# Side-chain replacements in a minibinder against a DUF4242 protein

The target is a DUF4242 domain-containing protein from Chloroflexota: MPRFIAVHTLPYTEAQFMEMLKQPMPKPPRGVAWKQTYCSFADHKFFCEWESPDKEAIEQTFKAMNMPFEAIHPVRLFDVAKKKLEK

The starting design is a 74-residue minibinder: SSDLRVEKHLMPDGSLHIVIVAKGPNGLMPNPVAKDPSEEEIRAAARKIASRLSPEQREELRRAVEEFLRELAQ

A model of the two together, with the target as the first chain:
């Protein structure tokens, strides 16, 4: 499954981020899944890992959520311990 | 004091980010608005939020948005 990093600049405090997570989210399209997020509250940056068939499905999910974003980058993960570029 | 508010965030790069905090289905929800929003974008975001609020909360949101826009115009 293709992997993406979405980049957001958002002025959330940690408390606000957690409050946002309490709200119901639109069901993502088939094959689209939010996996994890690296949160930089100090820098107002959020780096969200998604699995998705394509970039457009993620964009549509953000539009349904009214969530602004800067970029969505297709990525592969290099595992340092295994010295392996994961699929 | 009211839980309902419009937050203005002037970011280090000079861009304006706005969050409208209003009651959501499960407590207060921070609703971000696109970077450097126009007055109409702010009003449109507020109208979408208002559609799920009580009449009293809608009026409270309306007042908060109008006060914010008045202050922003200065």
């Amino acid at each position: 499954m293709p992997r993406f990093i979405a980049v957001h600049t958002l002025p959330y405090t940690e408390a606000q981020f957690m409050e946002m997570l309490k709200q119901p989210m639109p069901k993502p399209p088939r094959g689209v899944a939010w996996k994890q997020t690296y949160c930089s509250f100090a820098d107002h940056k959020f780096f969200c890992e998604w699995e998705s068939p394509d970039k457009e499905a993620i964009e549509q999910t953000f539009k349904a959520m009214n969530m602004p974003f800067e970029a969505i980058h297709p990525v592969r993960l290099f595992d340092v311990a295994k010295k392996k570029l994961e699929k | 004091s009211s839980d309902l508010r419009v937050e203005k965030h002037l970011m280090p790069d000079g861009s304006l980010h706005i969050v409208i905090v209003a009651k959501g289905p499960n407590g207060l929800m921070p609703n971000p608005v696109a970077k450097d929003p126009s007055e109409e974008e702010i009003r449109a975001a507020a109208r979408k939020i208002a559609s799920r609020l009580s009449p009293e909360q809608r009026e409270e949101l309306r007042r908060a948005v109008e006060e914010f826009l008045r202050e922003l115009a200065q």

The target site has a largely nonpolar patch, formed by L10, P11, Y12, M20, M67 and P68, along with polar residues such as Q16, E19, K22, Q23 and N66. The binder meets it with three strands, a loop and a helix. Structures and binding outcomes alike are computed here, not measured.

Each variant is made from the best design so far, called the reference, and compared with it. The starting design is the first reference, and all replacements are in the binder.

1. Replacing P with M at position 32 is predicted to be damaging. In the reference, this third-strand proline rests against target L10, Y12, M67 and P68, while the methionine variant has no reliable bound pose. Both residues are nonpolar, so the compact, rigid shape of the ring may be what counts.

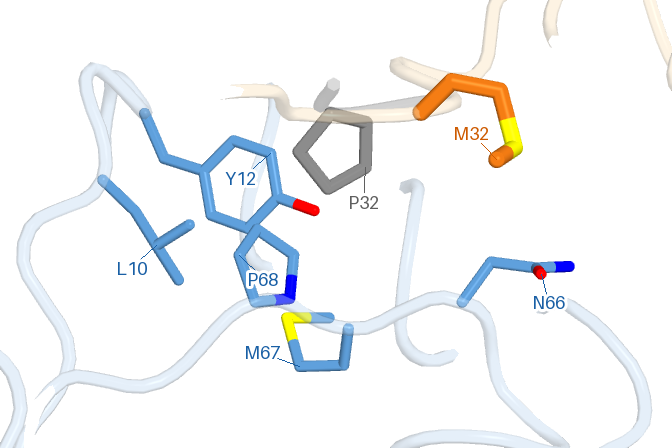
P to M at position 32, overlaid on the reference pose, with the old side chain in gray, the new one in orange and target L10, Y12, M67 and P68 in blue. Each close-up shows one of several predicted models, with close polar atoms joined by dashes; the text follows the consensus of the predictions, so the two can differ.

2. With G to A at position 27 and M to L at position 29, predicted affinity falls sharply. Binder G27, in the loop, only grazes target Q23, while M29 on the third strand lies against it. The variant cannot be placed with confidence. Lost backbone freedom or the branching of leucine could be responsible.

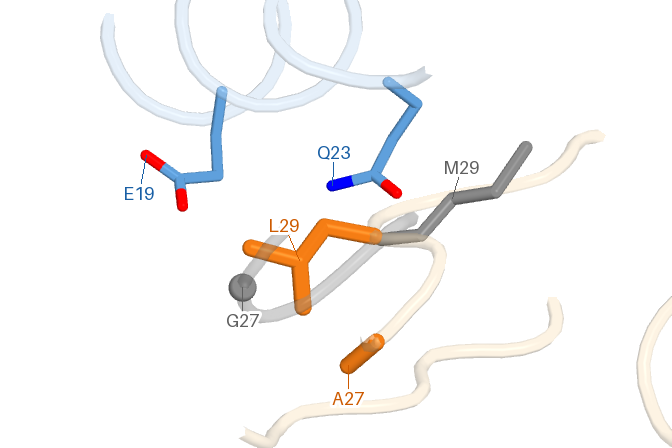
G to A at position 27 and M to L at position 29, with target E19 and Q23.

3. Changing N to S at position 26 reduces predicted binding. This loop asparagine leans on target K22 and hydrogen-bonds to its backbone, while its own backbone bonds to target Q23. Serine may be too short to reach K22, though the modelled complex is too uncertain to show this.

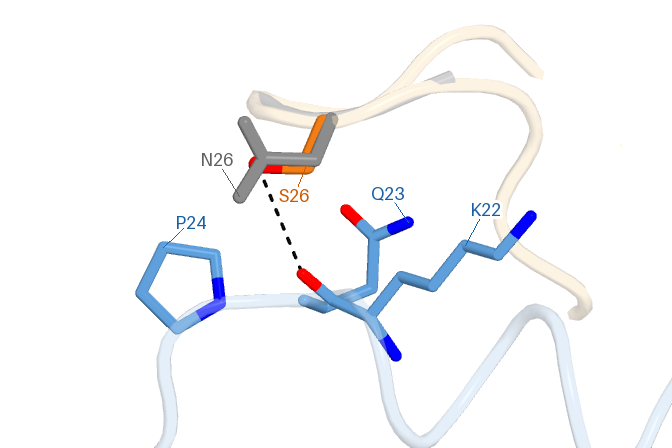
N to S at position 26, beside target K22, Q23 and P24.

4. Pairing N to S at position 26 with I to L at position 49 is predicted to be severely damaging. The asparagine that holds target K22 is gone again, and no clear binding mode emerges. Binder I49, in the helix, has no steady contact with the target, so contacts do not explain the larger loss.

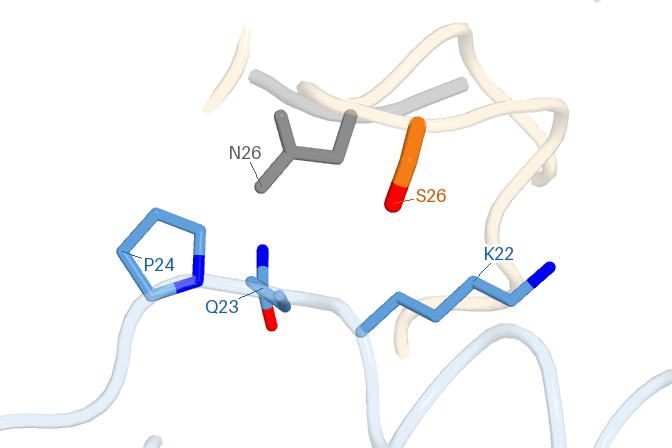
The N to S replacement at position 26 in this pair, with target K22, Q23 and P24.

5. Predicted binding is greatly reduced by P to L at position 30. The third-strand proline nestles among target Y12, Q16, E19 and M20, and the variant finds no dependable pose. Leucine is bulkier and leaves the backbone freer, either of which could spoil a close fit.

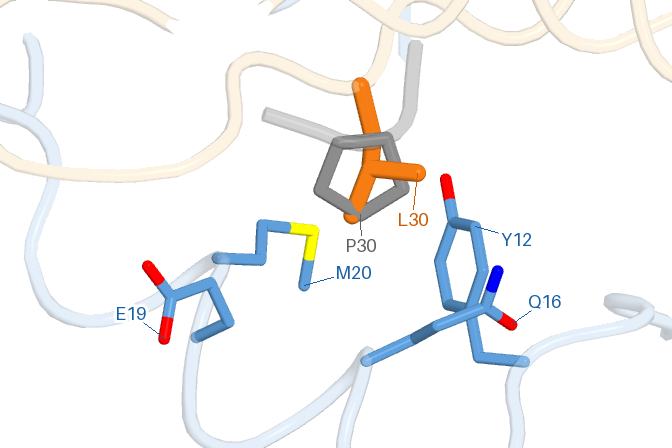
P to L at position 30, among target Y12, Q16, E19 and M20.

6. Combining M to L at position 11 with P to Q at position 30 makes predicted affinity fall steeply. Binder M11, on the first strand, touches target H44 in the reference, but the new contacts are uncertain. Losing the proline beside target Y12 and M20 is a plausible cause, although the replacements cannot be separated.

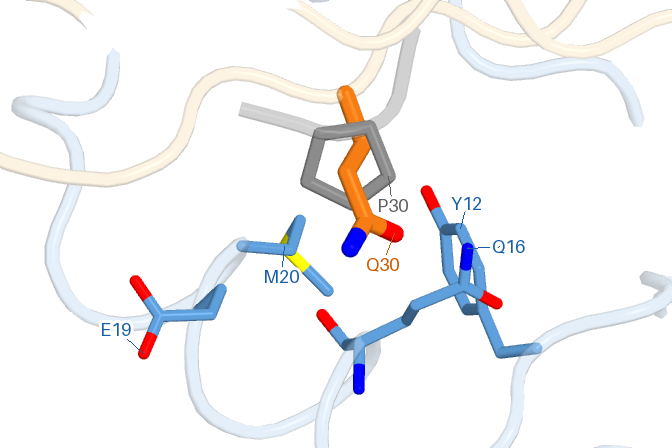
P to Q at position 30, overlaid on the reference pose, with target Y12, Q16, E19 and M20.

7. The replacement of V with S at position 33 is predicted to be highly damaging. This valine, in the loop after the third strand, only brushes target P68, so direct contact hardly explains why the variant lacks a convincing pose. It may help to position its binder neighbour P32.

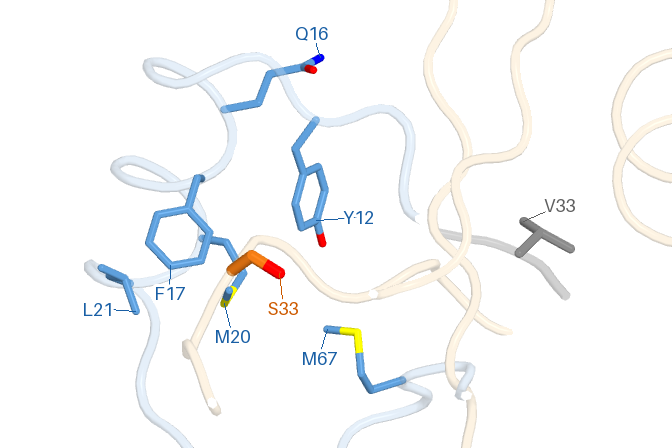
V to S at position 33, overlaid on the reference pose, with target residues including Y12, M20 and M67.

8. When E to R at position 7 accompanies N to S at position 26, predicted binding is strongly reduced. Binder E7, on the first strand, hydrogen-bonds to target Q16, and the variant has no trustworthy placement. The loss exceeds that with serine alone, suggesting that a long, positive arginine is a poor substitute for glutamate.

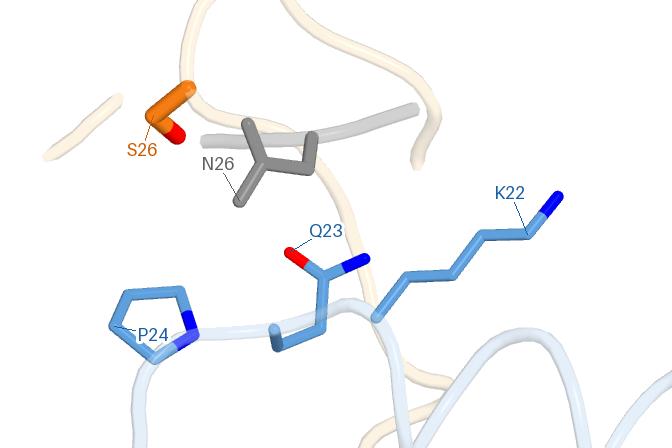
N to S at position 26, overlaid on the reference pose, with target K22, Q23 and P24.

9. With V to L at position 19 and L to T at position 28, predicted affinity rises sharply. On the second strand, leucine keeps valine's contact with target P11 and also reaches Y12. On the third, threonine skims target E19 and Q23, as leucine did. Binder M29 gains contact with target M20, and the backbone of binder P30 now hydrogen-bonds to target Y12, while binder P32 slips away from that tyrosine. Fuller coverage of the nonpolar patch may explain the gain, but neither replacement can be credited alone. Both carry forward into the new reference.

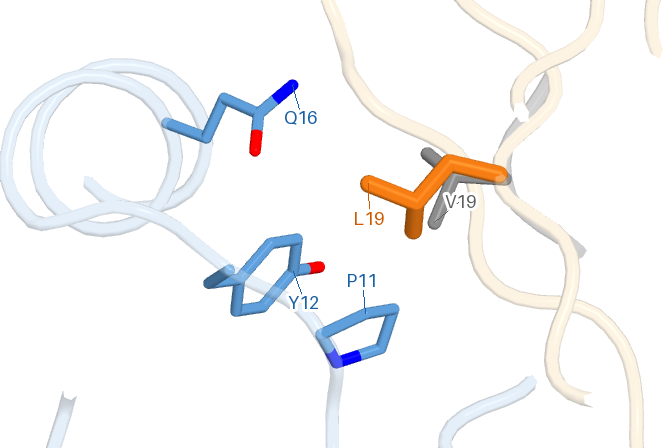
V to L at position 19, with target P11, Y12 and Q16.

10. Together, M to D at position 11 and P to E at position 32 are predicted to be very damaging. Binder M11 lies against target P11 and H44, and binder P32 against target L10, M67 and P68. No reliable complex is modelled, perhaps because carboxylates are costly to bury against such mostly nonpolar surfaces.

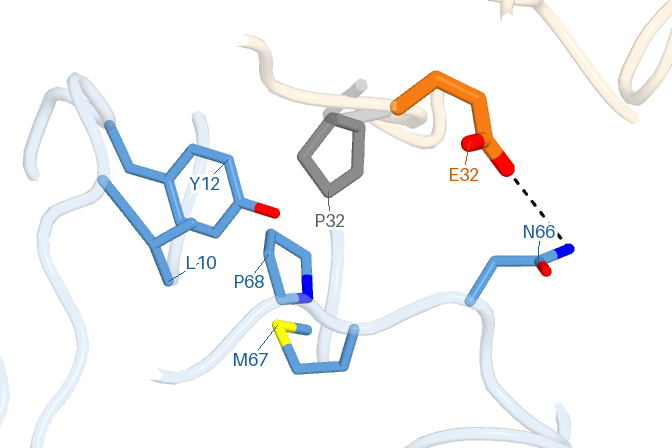
P to E at position 32, with target L10, Y12, M67 and P68.

11. On the updated reference, P to L at position 30 greatly reduces predicted binding. Leucine still touches target Y12, Q16 and M20, but loses E19 and the backbone hydrogen bond to Y12. Binder T28 and N31 gain contacts, yet binder H17 leaves target P11, binder P25 leaves target P24, and binder N26 loses its bond to target K22. The larger side chain appears to shift the whole interface.

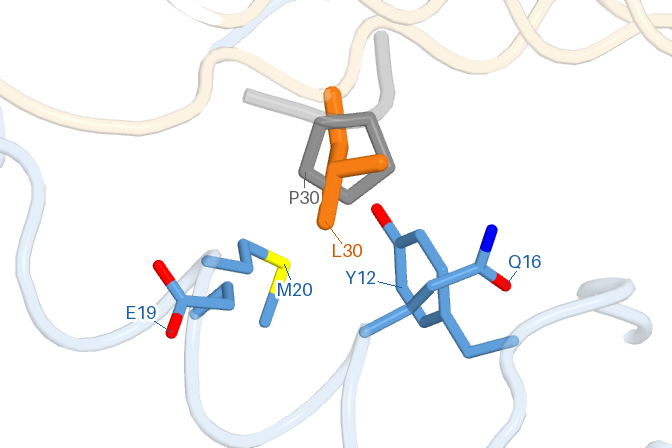
P to L at position 30, beside target Y12, Q16, E19 and M20.

12. A variant carrying H to Y at position 17 and P to L at position 30 shows a large fall in predicted affinity. Binder H17, on the second strand, normally sits against target T9 and P11, but this variant's pose is unresolved. Leucine at 30 is already damaging alone, so the share due to tyrosine is unclear.

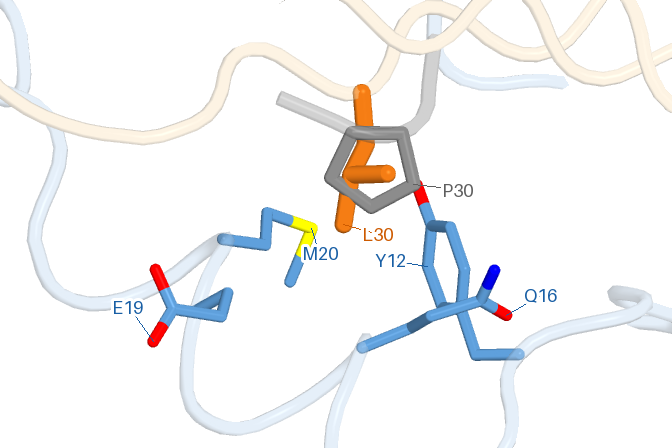
The P to L replacement at position 30 in this pair, with target Y12, Q16, E19 and M20.

13. By itself, H to Y at position 17 is predicted to be severely damaging. Tyrosine keeps the contacts with target T9 and P11, hydrogen-bonds to the T9 backbone and reaches target P68, while binder P12 meets target H44. However, binder M29 loses target M20, and the backbone bond from binder P30 to target Y12 disappears. The bigger ring seems to gain local contacts at the expense of the third strand's fit.

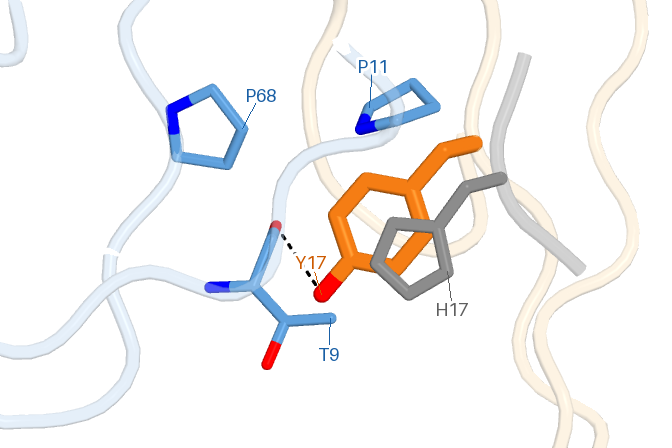
H to Y at position 17, with target T9, P11 and P68.

14. Making E to K at position 7 alongside P to D at position 32 leaves predicted binding much reduced. The first reverses the charge of the residue bonded to target Q16, and the second puts an acid where proline met target L10, M67 and P68. Either could account for the absence of a credible pose.

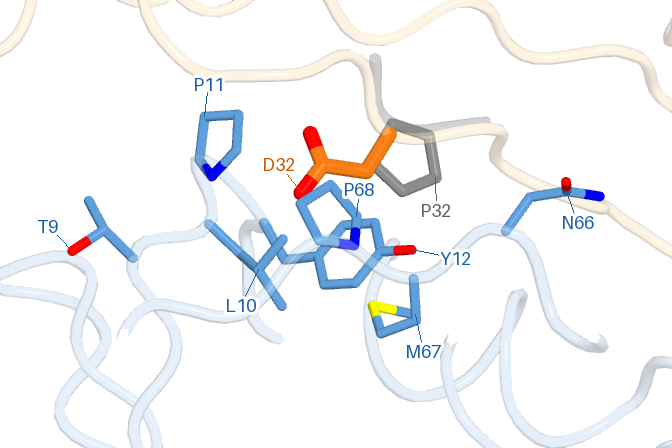
P to D at position 32, overlaid on the reference pose, with target residues including L10, Y12, M67 and P68.

15. After P to I at position 30, predicted affinity falls steeply. Isoleucine touches target Y12 and Q16 but gives up E19, M20 and the backbone bond to Y12. Binder T28 draws closer to target E19 and Q23, while binder P25 and N26 let go of target P24 and K22, respectively. As with leucine, nonpolar bulk seems unable to stand in for proline's shape.

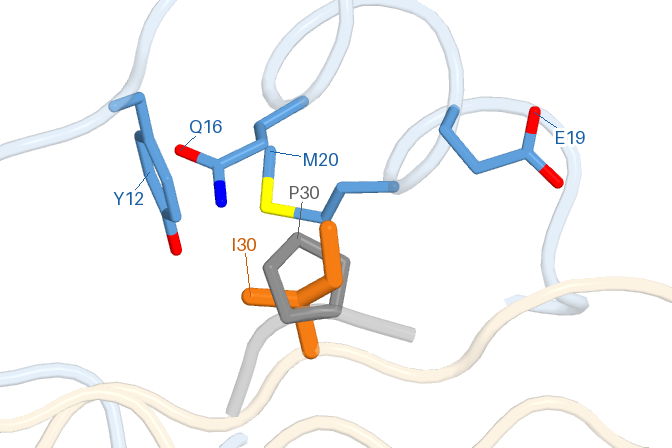
P to I at position 30, among target Y12, Q16, E19 and M20.

16. Changing N to Q at position 31 improves predicted binding. The third-strand asparagine has no lasting target contact, whereas glutamine hydrogen-bonds to the backbone of target N66. The backbone of binder T28 also gains a bond to target Q23. An extra methylene probably brings the same amide group within reach of a partner. This variant becomes the reference.

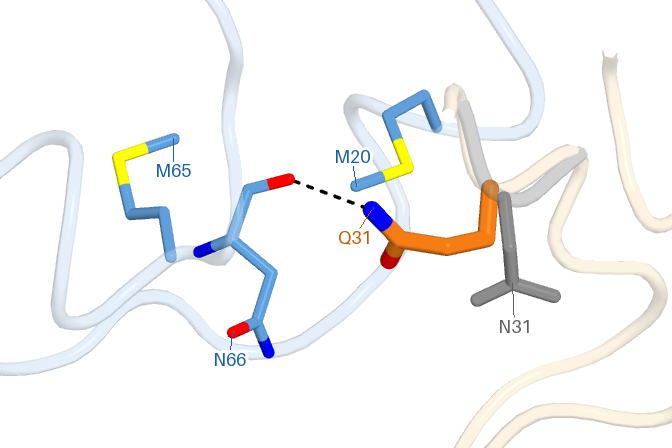
N to Q at position 31, with target M20, M65 and N66.

17. The combination of G to Y at position 24 and T to I at position 28 is predicted to be highly damaging. Loop position 24 stays at the fringe of target Q23 with either residue. Threonine, by now resting on target E19 and backbone-bonded to Q23, gives way to an isoleucine that only grazes E19, M20 and Q23. Binder P25 loses target P24, and binder N26 its backbone bond to target Q23, suggesting that one or both replacements displace the loop.

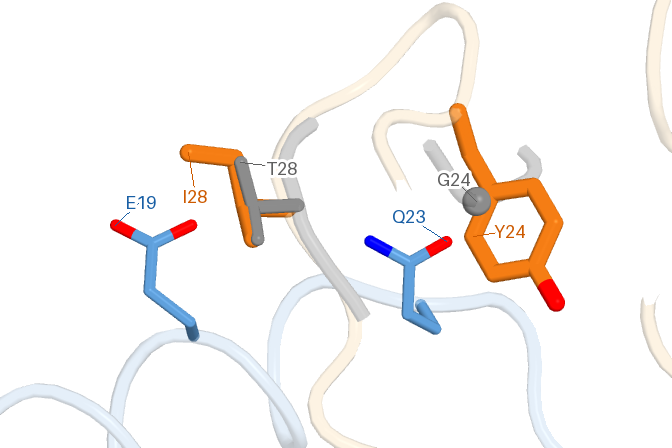
G to Y at position 24 and T to I at position 28, with target E19 and Q23.

18. Exchanging M for E at position 29 strongly reduces predicted binding. Methionine lies across target M20 and Q23, and the variant cannot be positioned reliably. A charged group is probably a poor partner for M20, and may also be repelled by target E19.

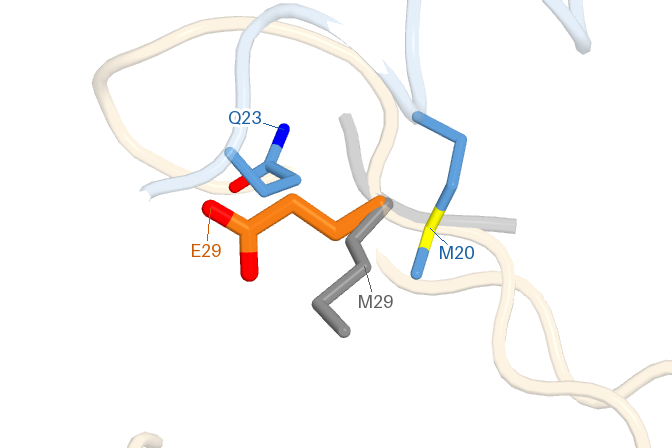
M to E at position 29, overlaid on the reference pose, with target M20 and Q23.

19. With R to D at position 5 and P to S at position 32, predicted affinity falls a long way. Binder R5, on the first strand, has only glancing contact with target Q16, while binder P32 in this reference meets target L10, Y12, M67 and P68. The new pose is uncertain. Losing the ring is a likely contributor, but the charge reversal could matter too.

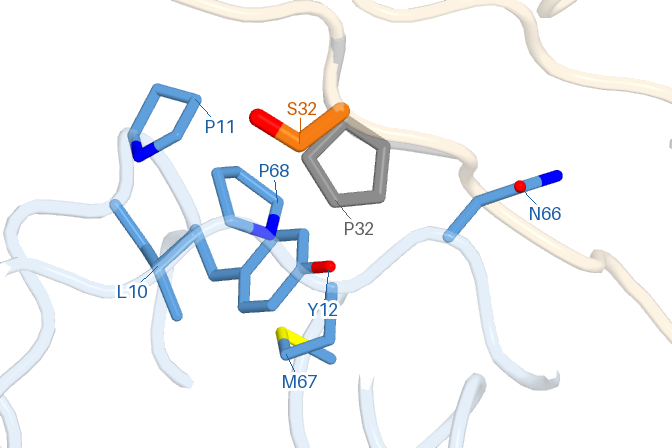
P to S at position 32, with target L10, Y12, M67 and P68.

The best design overall is variant 16: SSDLRVEKHLMPDGSLHILIVAKGPNGTMPQPVAKDPSEEEIRAAARKIASRLSPEQREELRRAVEEFLRELAQ

It carries V to L at position 19, L to T at position 28 and N to Q at position 31. Its interface is modelled with confidence, and predicted binding is greatly improved over the start.

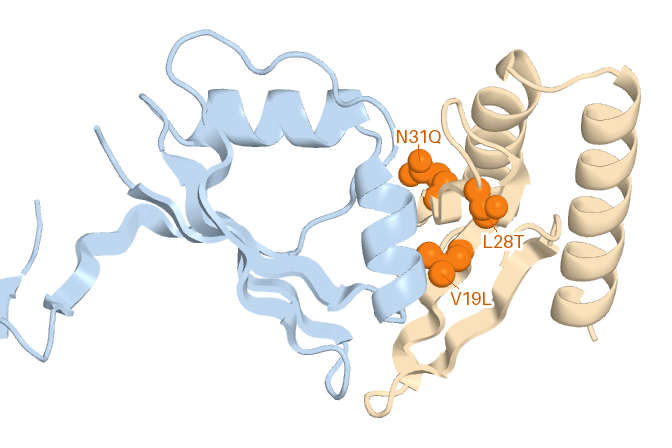
The final complex, with the target in pale blue, the binder in pale orange and the side chains that differ from the start as orange spheres.

Against this target, the predictions favor a closely fitted third strand. Binder P30 belongs against target Y12, Q16, E19 and M20, and binder P32 against target L10, Y12, M67 and P68. Beside them, a flexible, nonpolar methionine at 29 covers target M20, and an amide at 31 does better when long enough to reach the backbone of target N66. Leucine at 19, over target P11 and Y12, and the small, polar threonine at 28 are favored as a pair.

Around that core, the predictions favor keeping asparagine at 26 for the backbone of target K22, histidine at 17 for target T9 and P11, and valine at 33 despite its slight contact. Binder E7 and M11 also stay, though they are only replaced in combinations. Binder H9, P25 and K48 meet target P11, P24 and N66, respectively, and are untested. The changes to avoid are removing the proline at 30 or 32, placing acids against the nonpolar patch, and adding bulk that gains a local contact while unseating the third strand or the loop before it.